# A nanobody against the general stress protein CsbD

The target was CsbD from Chitinophaga, possibly a single domain of the protein: MKIQLHNWWELKKRLQKRYSHLSEEDLTYEYGKEQELIVRLQKKTGTSHDDMVRIIKSFQVAYLQHELL

The starting binder was a nanobody (VHH), numbered sequentially along its chain: EVQLVESGGGLVEAGGSLRLSCVASGLFSDIDVLAWFRQVPGQEREFVSHIILGIDSTYYADSVKGRFTISRDNAKNAMYLQMNELKPDDTAVYYCAAIRLRLLSDGRLKPEAFWGQGTQVTVSS

Predicted structure:
């Protein structure tokens, strides 16, 4: 499944808050390598693929809220 | 279709507290986020706080951190905003929103919002 990251800085902050054991190395991301990020987060958090996608989707709401207006 | 009703607004002295409620009814499937926004006439609607359903993760605008607390009661299908240490700058119409995030086939996210009617909060000095 394909997913775009609209604001990595905000997503990273929310991931760190939700998963306090993730290191800075765990939270590395390069544009176009979203699947690598998802797989790494699944391993480090024990979360299923579908659940990780749902969490990442939902954490992007703060960036996307301006589109509602 | 989801329907939202806010309540709990009113007039309060600076430094006081109010608790806003948002009760949701109707079809609630696929809602990802419940949120509070506020608006002063002549200005853009401003994000206040949200809670992500399922994991109960909360987030606050910098202007309200430490003073406002968002919470949810799953049994009552309700969301709350506890507002403490209110300031005149907090005067606004407060809206609750239910937000669905649709994942498009090309990977973009498209948000859709369902808005309440709003409740007026007025903070006097």
């Amino acid at each position: 499944m394909k997913i775009q990251l609209h604001n990595w800085w905000e997503l990273k902050k929310r991931l760190q808050k939700r998963y306090s054991h993730l290191s800075e190395e765990d939270l590395t991301y390069e544009y176009g390598k979203e699947q690598e990020l998802i797989v790494r987060l699944q391993k480090k958090t024990g979360t299923s693929h579908d659940d990780m996608v749902r969490i990442i989707k939902s954490f992007q709401v703060a960036y996307l809220q301006h589109e509602l207006l | 279709e989801v329907q939202l009703v806010e309540s709990g607004g009113g007039l309060v002295e600076a430094g006081g507290s109010l608790r806003l409620s948002c009760v949701a009814s109707g079809l609630f499937s696929d809602i990802d986020v419940l949120a509070w926004f506020r608006q002063v006439p002549g200005q853009e609607r401003e994000f206040v706080s949200h809670i992500i359903l399922g994991i109960d993760s909360t987030y606050y605008a910098d202007s309200v951190k430490g003073r406002f607390t968002i919470s949810r009661d799953n049994a009552k299908n309700a969301m709350y905003l506890q507002m403490n240490e209110l300031k005149p700058d907090d005067t606004a119409v407060y809206y609750c929103a239910a937000i669905r995030l649709r994942l498009l086939s090309d990977g973009r996210l498209k948000p859709e919002a369902f808005w309440g009617q709003g409740t007026q909060v007025t903070v006097s000095s």

The site centred on the target's C-terminal helix. The binder's CDR2 lay over target I55, S58 and F59 and reached R14, while CDR1 met K57 and V61. CDR3 stretched from the target's N-terminus to L68, and framework residues covered Q65 and L69. All the structures and binding effects described here were computed, and none was measured.

## The CDR3 tip and the middle of the helix

The first mutant combined S105->F and G107->R in CDR3. S105 had only grazed target K2, whereas G107 made a backbone-to-backbone hydrogen bond with target Q4. The interface was predicted to be far less stable, and no reliable pose emerged. Glycine permits backbone shapes that other residues resist, so replacing it may have disturbed the loop, but the phenylalanine could also have been responsible.

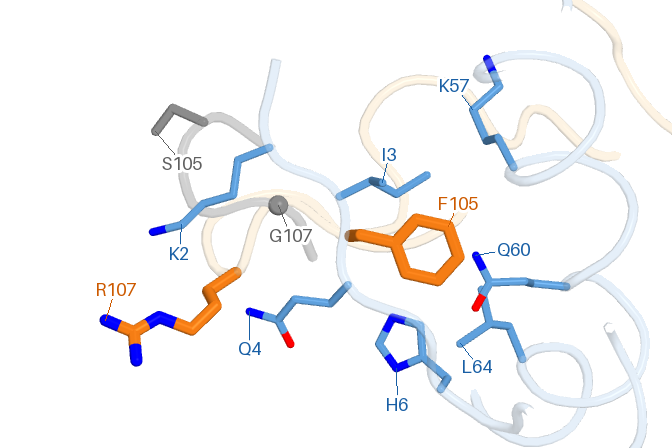
S105->F and G107->R, laid onto the earlier pose near target K2, I3 and Q4, with old side chains gray, new ones orange and target residues blue. Dashes in these pictures mark polar contacts in a single prediction; the text follows the consensus of the predictions, so the two can differ.

Next came V33->W in CDR1 and Y59->N in CDR2, whose original side chains rested on target V61 and R14 respectively. This variant was predicted to bind about as well as the starting design, which was kept. W33 hydrogen-bonded to target S58 and covered V61 and L68, but N59 found no lasting partner, and binder L109 left target Q60 and L64. Gains and losses may have cancelled.

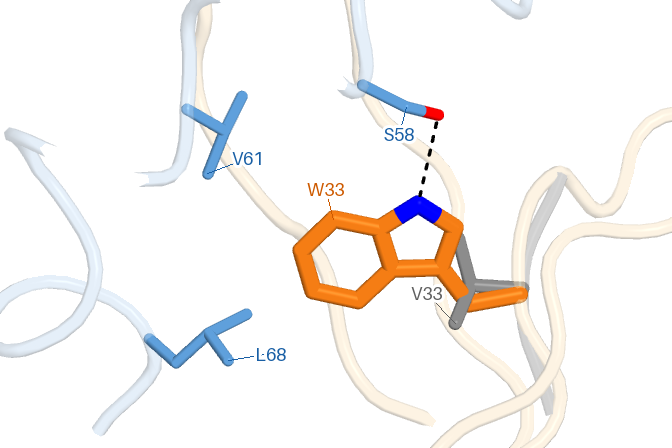
V33->W beside target S58, V61 and L68, with the old binder laid onto the new pose.

Y59->N was then paired with L101->T and R108->D in CDR3. Y59 lay on target R14, and R108 brushed Q4 and H6. L101 packed against target K57, S58 and V61, with its backbone hydrogen-bonded to K57. Predicted binding was far looser, with no dependable pose. Since N59 had been tolerated alongside W33, suspicion fell on CDR3, where a short, polar threonine would cover the helix less well than leucine.

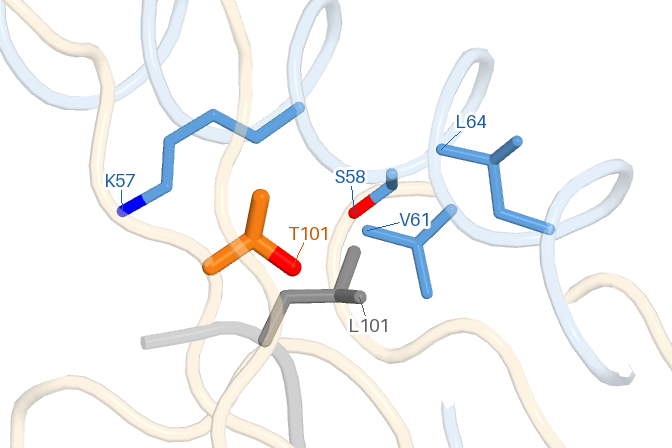
L101->T with target K57, S58, V61 and L64.

## The loops around target R54 and K57

Another mutant carried F28->T in CDR1, G54->I in CDR2 and L103->Y in CDR3. Neither F28 nor G54 had a stable contact, while L103 sat against target M1 and I3. Its predicted binding outperformed the starting design, and it became the working design.

T28 stayed clear of the target, but I54 now lay on target D51, R54 and I55. Y103 packed on target I3, V53 and K57 and hydrogen-bonded to Q60, and the backbones of binder S29 and I31 gained hydrogen bonds to target R54. The two larger side chains probably covered unused surface, though their shares of the gain could not be separated.

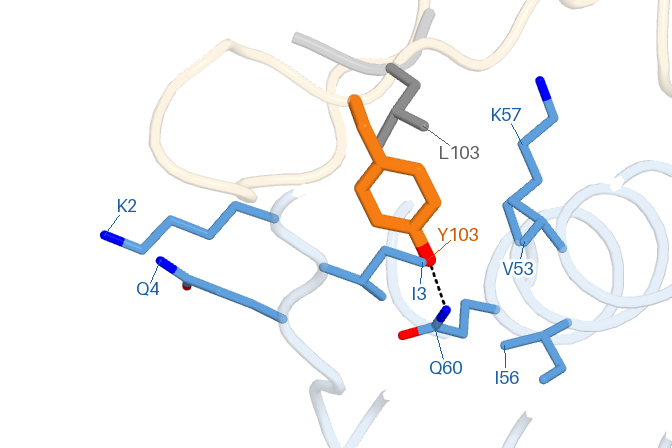
L103->Y among target I3, V53, K57 and Q60.

L104->F and G107->L both altered the CDR3 tip, where L104 skimmed target K2 and G107 paired with the backbone of Q4. The modelled interface was less stable, and the mutant was dropped. F104 made no consistent contact. L107 leaned on target K2, but the backbone bonds from binder positions 106 and 107 to Q4 both disappeared. As with arginine, a side chain at 107 may have strained the loop.

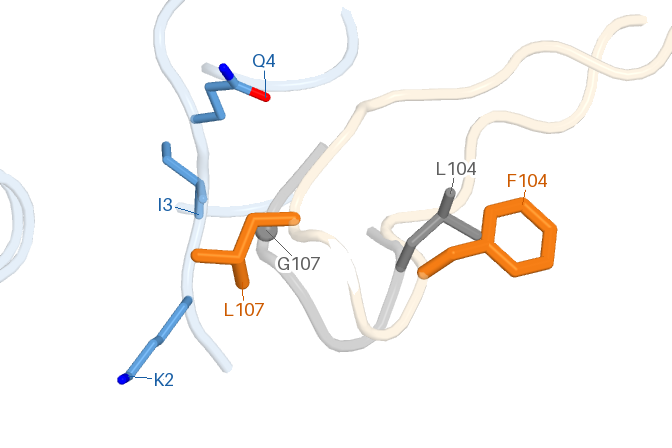
G107->L and L104->F near target K2, I3 and Q4.

The single substitution I99->F replaced a CDR3 side chain that bridged target V61 and L68. The variant was expected to bind about as well as the working design, and the isoleucine stayed. F99 kept V61 but lost L68, with small gains and losses elsewhere. The position evidently had room for a ring but drew no benefit from it.

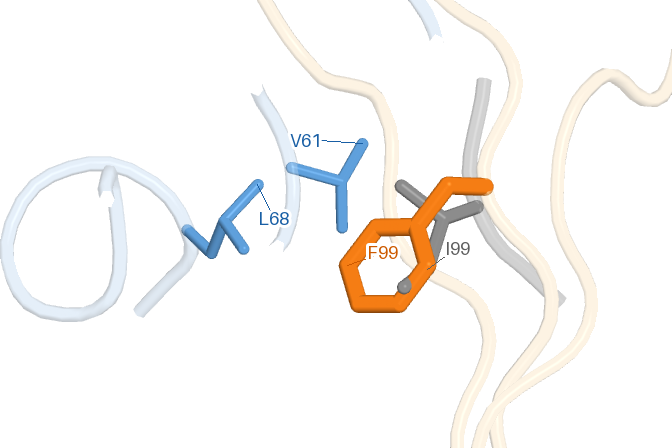
I99->F with target V61 and L68.

D32->Q, L101->E and L109->W were tried together. D32 in CDR1 formed salt bridges with target R54 and K57, L101 lay on K57 and V61, and L109 in CDR3 covered K57, Q60 and L64. The prediction was for looser binding, so none was kept.

Q32 merely rested on target S58, and E101 kept its packing but lost the backbone bond to K57. W109 spread over target H6, Q60, V61 and L64, while binder Y103 came away from I3, V53 and K57. Lost charge pairing and crowding within CDR3 were both plausible causes.

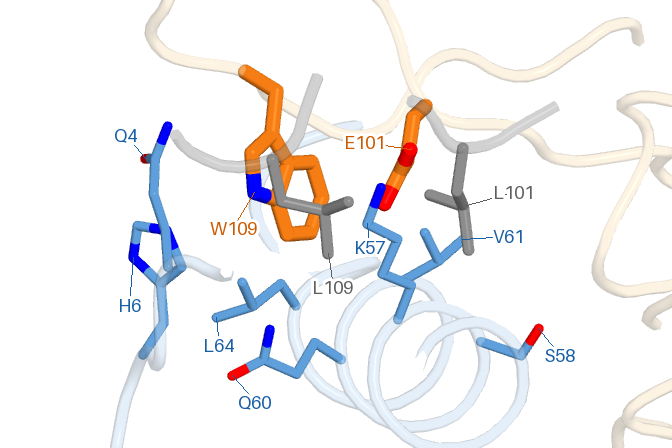
L109->W and L101->E near target H6, K57, Q60, V61 and L64.

I99->Q and Y103->V changed the isoleucine on target V61 and L68 and the tyrosine that met I3, V53, K57 and Q60. This mutant fell far short of the working design in predicted binding. Q99 hardly reached the helix, V103 retained only target I3 and K57, and binder L109 slipped off K57 and L64. Making one position polar and the other smaller probably removed too much nonpolar packing.

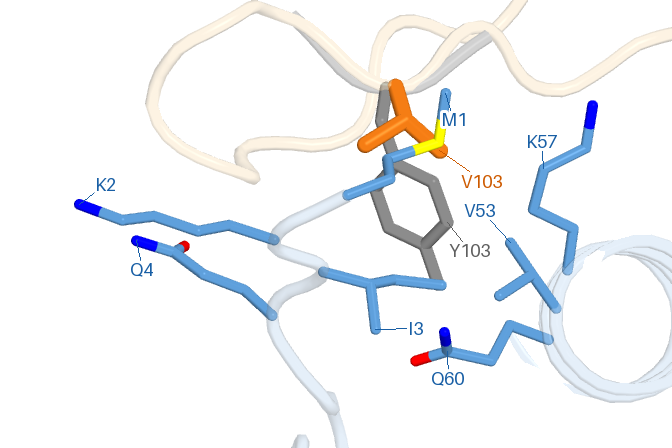
Y103->V with target I3, V53, K57 and Q60.

D32->G and Y103->W came next, replacing the aspartate paired with target R54 and K57 and the tyrosine that packed beside I3 and bonded to Q60. The computed interface was far less stable, and the working design stood. W103 packed on target M1, I3, V53 and K57, without the Q60 bond. G32 could form no salt bridge, and the backbone bonds from binder S29 and I31 to target R54 vanished too, suggesting that CDR1 had lost its anchor.

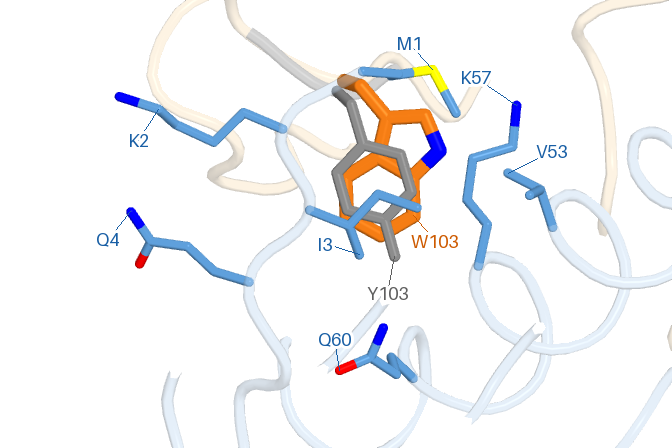
Y103->W beside target M1, I3, V53, K57 and Q60.

## The CDR2 edge and the helix face at V61

I54->Y was combined with E112->Y in CDR3. Binder I54 had packed on target D51, R54 and I55, and E112 had no regular partner. The variant was predicted to bind worse and was set aside. Y54 hydrogen-bonded to target D51 and still covered R54 and I55, while Y112 stayed away from the target. The contacts offered no clear explanation for the loss.

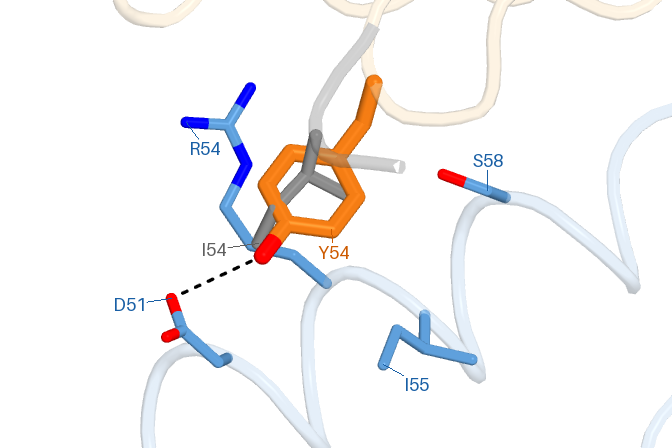
I54->Y with target D51, R54, I55 and S58.

Three CDR3 substitutions followed: I99->M, L101->F and S105->D. I99 touched target V61 and L68, L101 held K57 and V61, and S105 grazed K2. Modelled binding was far looser than for the working design. All three new residues kept their predecessors' contacts, although binder V33 left target V61 and P111 left L64. A ring at 101 may have displaced its neighbours, but these small changes did not account for so large a drop.

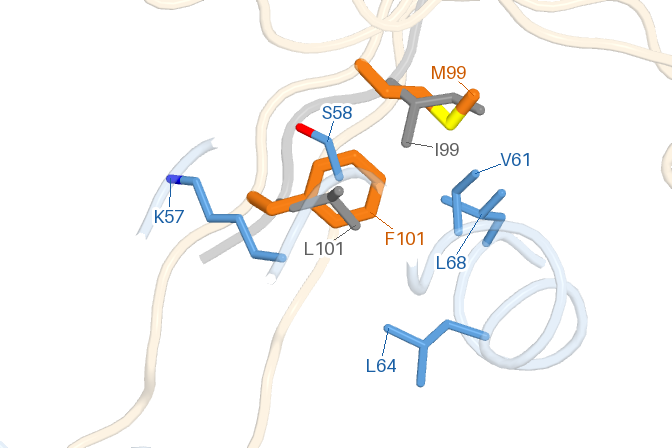
L101->F and I99->M against target K57, V61, L64 and L68.

S29->D in CDR1 was tested with L101->Y and R108->K. The S29 backbone bonded to target R54, L101 lay on K57 and V61, and R108 just reached Q4. Predicted binding lagged far behind the working design, and the pose shifted.

D29 and Y101 kept their backbone bonds, but Y101 no longer packed on target K57, and K108 had no firm contact. Binder V33 again left target V61, and CDR2 lost D51 and R18. Every replacement of L101, polar or aromatic, had appeared in a mutant predicted to be weaker. That suggested a close fit for leucine, although none was tested alone.

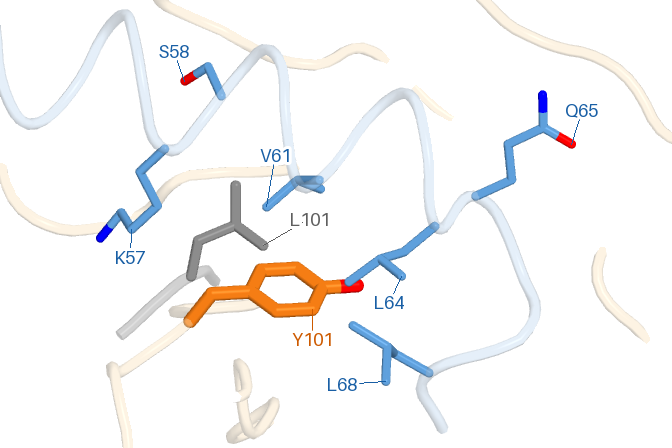
L101->Y with target K57, S58, V61 and L64.

## The target's N-terminus and the patch around F59

Y103->W was then made alone, replacing the tyrosine that packed on target I3, V53 and K57 and bonded to Q60. The interface was predicted to be more stable, and this became the working design. W103 gave up the hydrogen bond but added target M1, while binder L101 regained S58 and A113 met L68. A broad ring apparently mattered more here than a hydroxyl. The result also pointed to D32->G as the cause of the earlier double mutant's large loss.

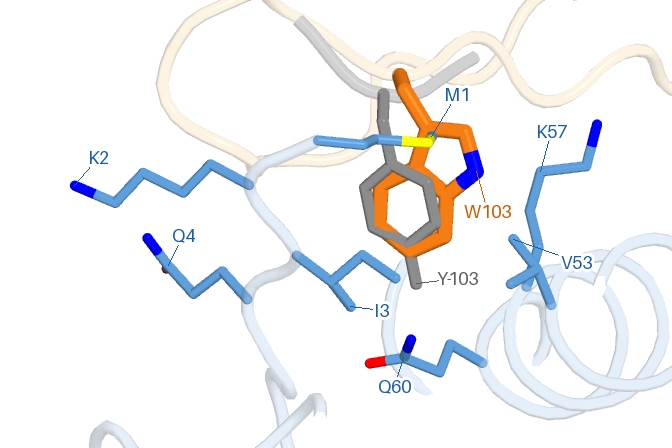
Y103->W among target M1, I3, V53, K57 and Q60.

S29->T and I52->V affected the CDR1 backbone contact with target R54 and a CDR2 side chain lying on S58 and F59. The variant was predicted to bind better, and both substitutions were carried forward. T29 kept the backbone bond, and V52 packed only on target F59. Binder H50 gained a hydrogen bond to target Q65, and Y59 reached K17. The smaller valine may have let CDR2 settle closer, though T29 could have contributed.

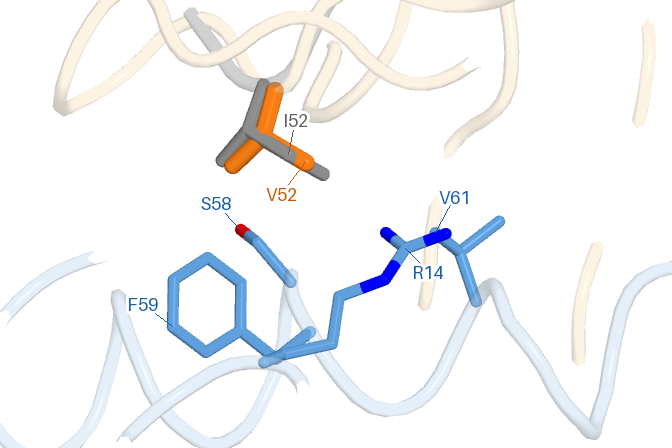
I52->V near target R14, S58, F59 and V61.

D106->E lengthened a CDR3 residue whose backbone hydrogen-bonded to target Q4. The mutant was expected to bind about as tightly as the working design, which kept its aspartate. E106 only brushed target K2 and Q4, while binder H50 picked up V61. That particular backbone bond therefore seemed dispensable.

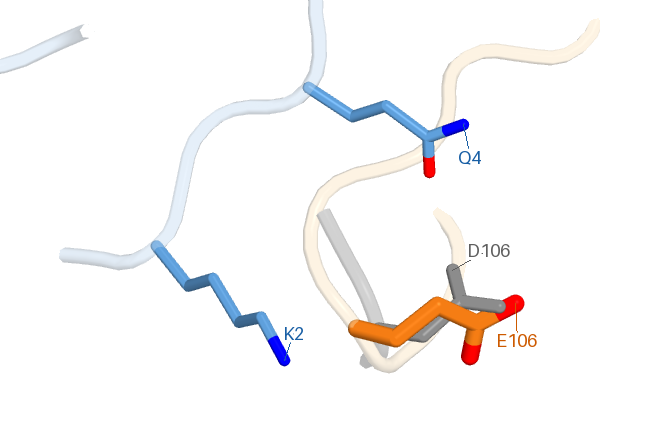
D106->E beside target K2 and Q4.

I55->V in CDR2 was paired with R108->S. Binder I55 lay on target R18, I55 and F59, and R108 by now packed against Q4 and H6. In predicted binding this mutant surpassed the working design and replaced it.

V55 kept all three partners, and S108 made only glancing contact. Binder D32 gained a hydrogen bond to target S58, V52 packed on S58, and H50 met V61. Trimming may again have improved the seating, and removing an arginine may have eased repulsion from this basic site, but neither substitution was isolated.

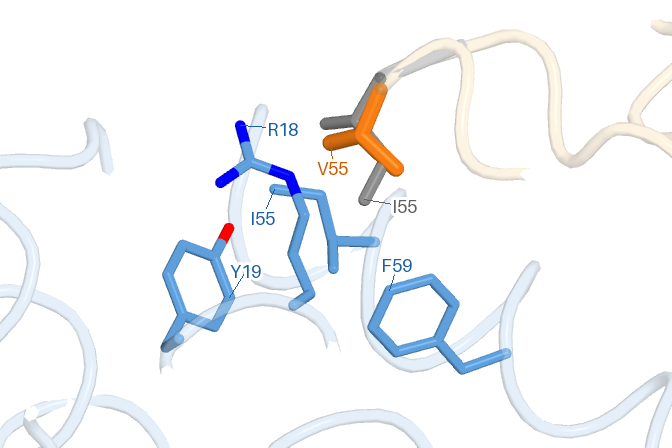
Binder I55->V with target R18, Y19, I55 and F59.

## What the target wants from a binder

The best design carried F28->T, S29->T, I52->V, G54->I, I55->V, L103->W and R108->S. It had a confidently modelled interface and was predicted to bind far better than the start.

Its sequence was: EVQLVESGGGLVEAGGSLRLSCVASGLTTDIDVLAWFRQVPGQEREFVSHIVLIVDSTYYADSVKGRFTISRDNAKNAMYLQMNELKPDDTAVYYCAAIRLRWLSDGSLKPEAFWGQGTQVTVSS

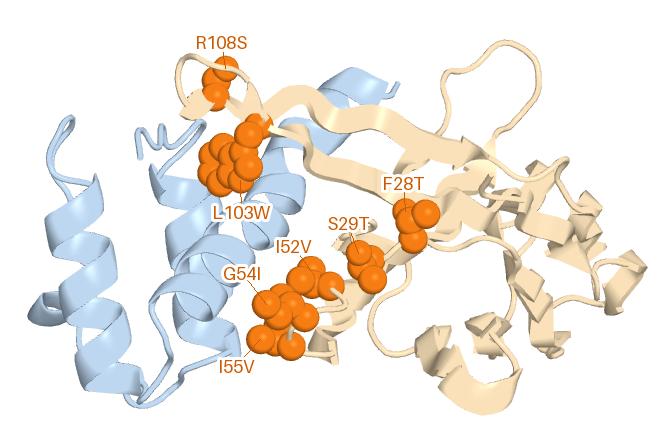
The final complex, with the target pale blue, the binder pale orange and side chains that differ from the start shown as orange spheres.

The predictions favored an aspartate at binder position 32 to pair with target R54 and K57, and a large aromatic at 103, with tryptophan ahead of tyrosine, against target I3 and K57. Along the helix from K57 to L68, they favored keeping the binder's nonpolar I99, L101 and L109, although phenylalanine was tolerated at 99. In CDR2 they favored compact, branched side chains, V52, I54 and V55, over target R54, I55 and F59. Glycine remained the preferred residue at 107, where the binder's backbone met target Q4.

The changes to avoid were removing the charge at 32, shrinking 103, making 99 polar, putting a polar or aromatic residue at 101, and adding a bulky side chain at 107. Most of these warnings came from mutants with several substitutions, so they were less certain than the predicted preference for tryptophan at 103.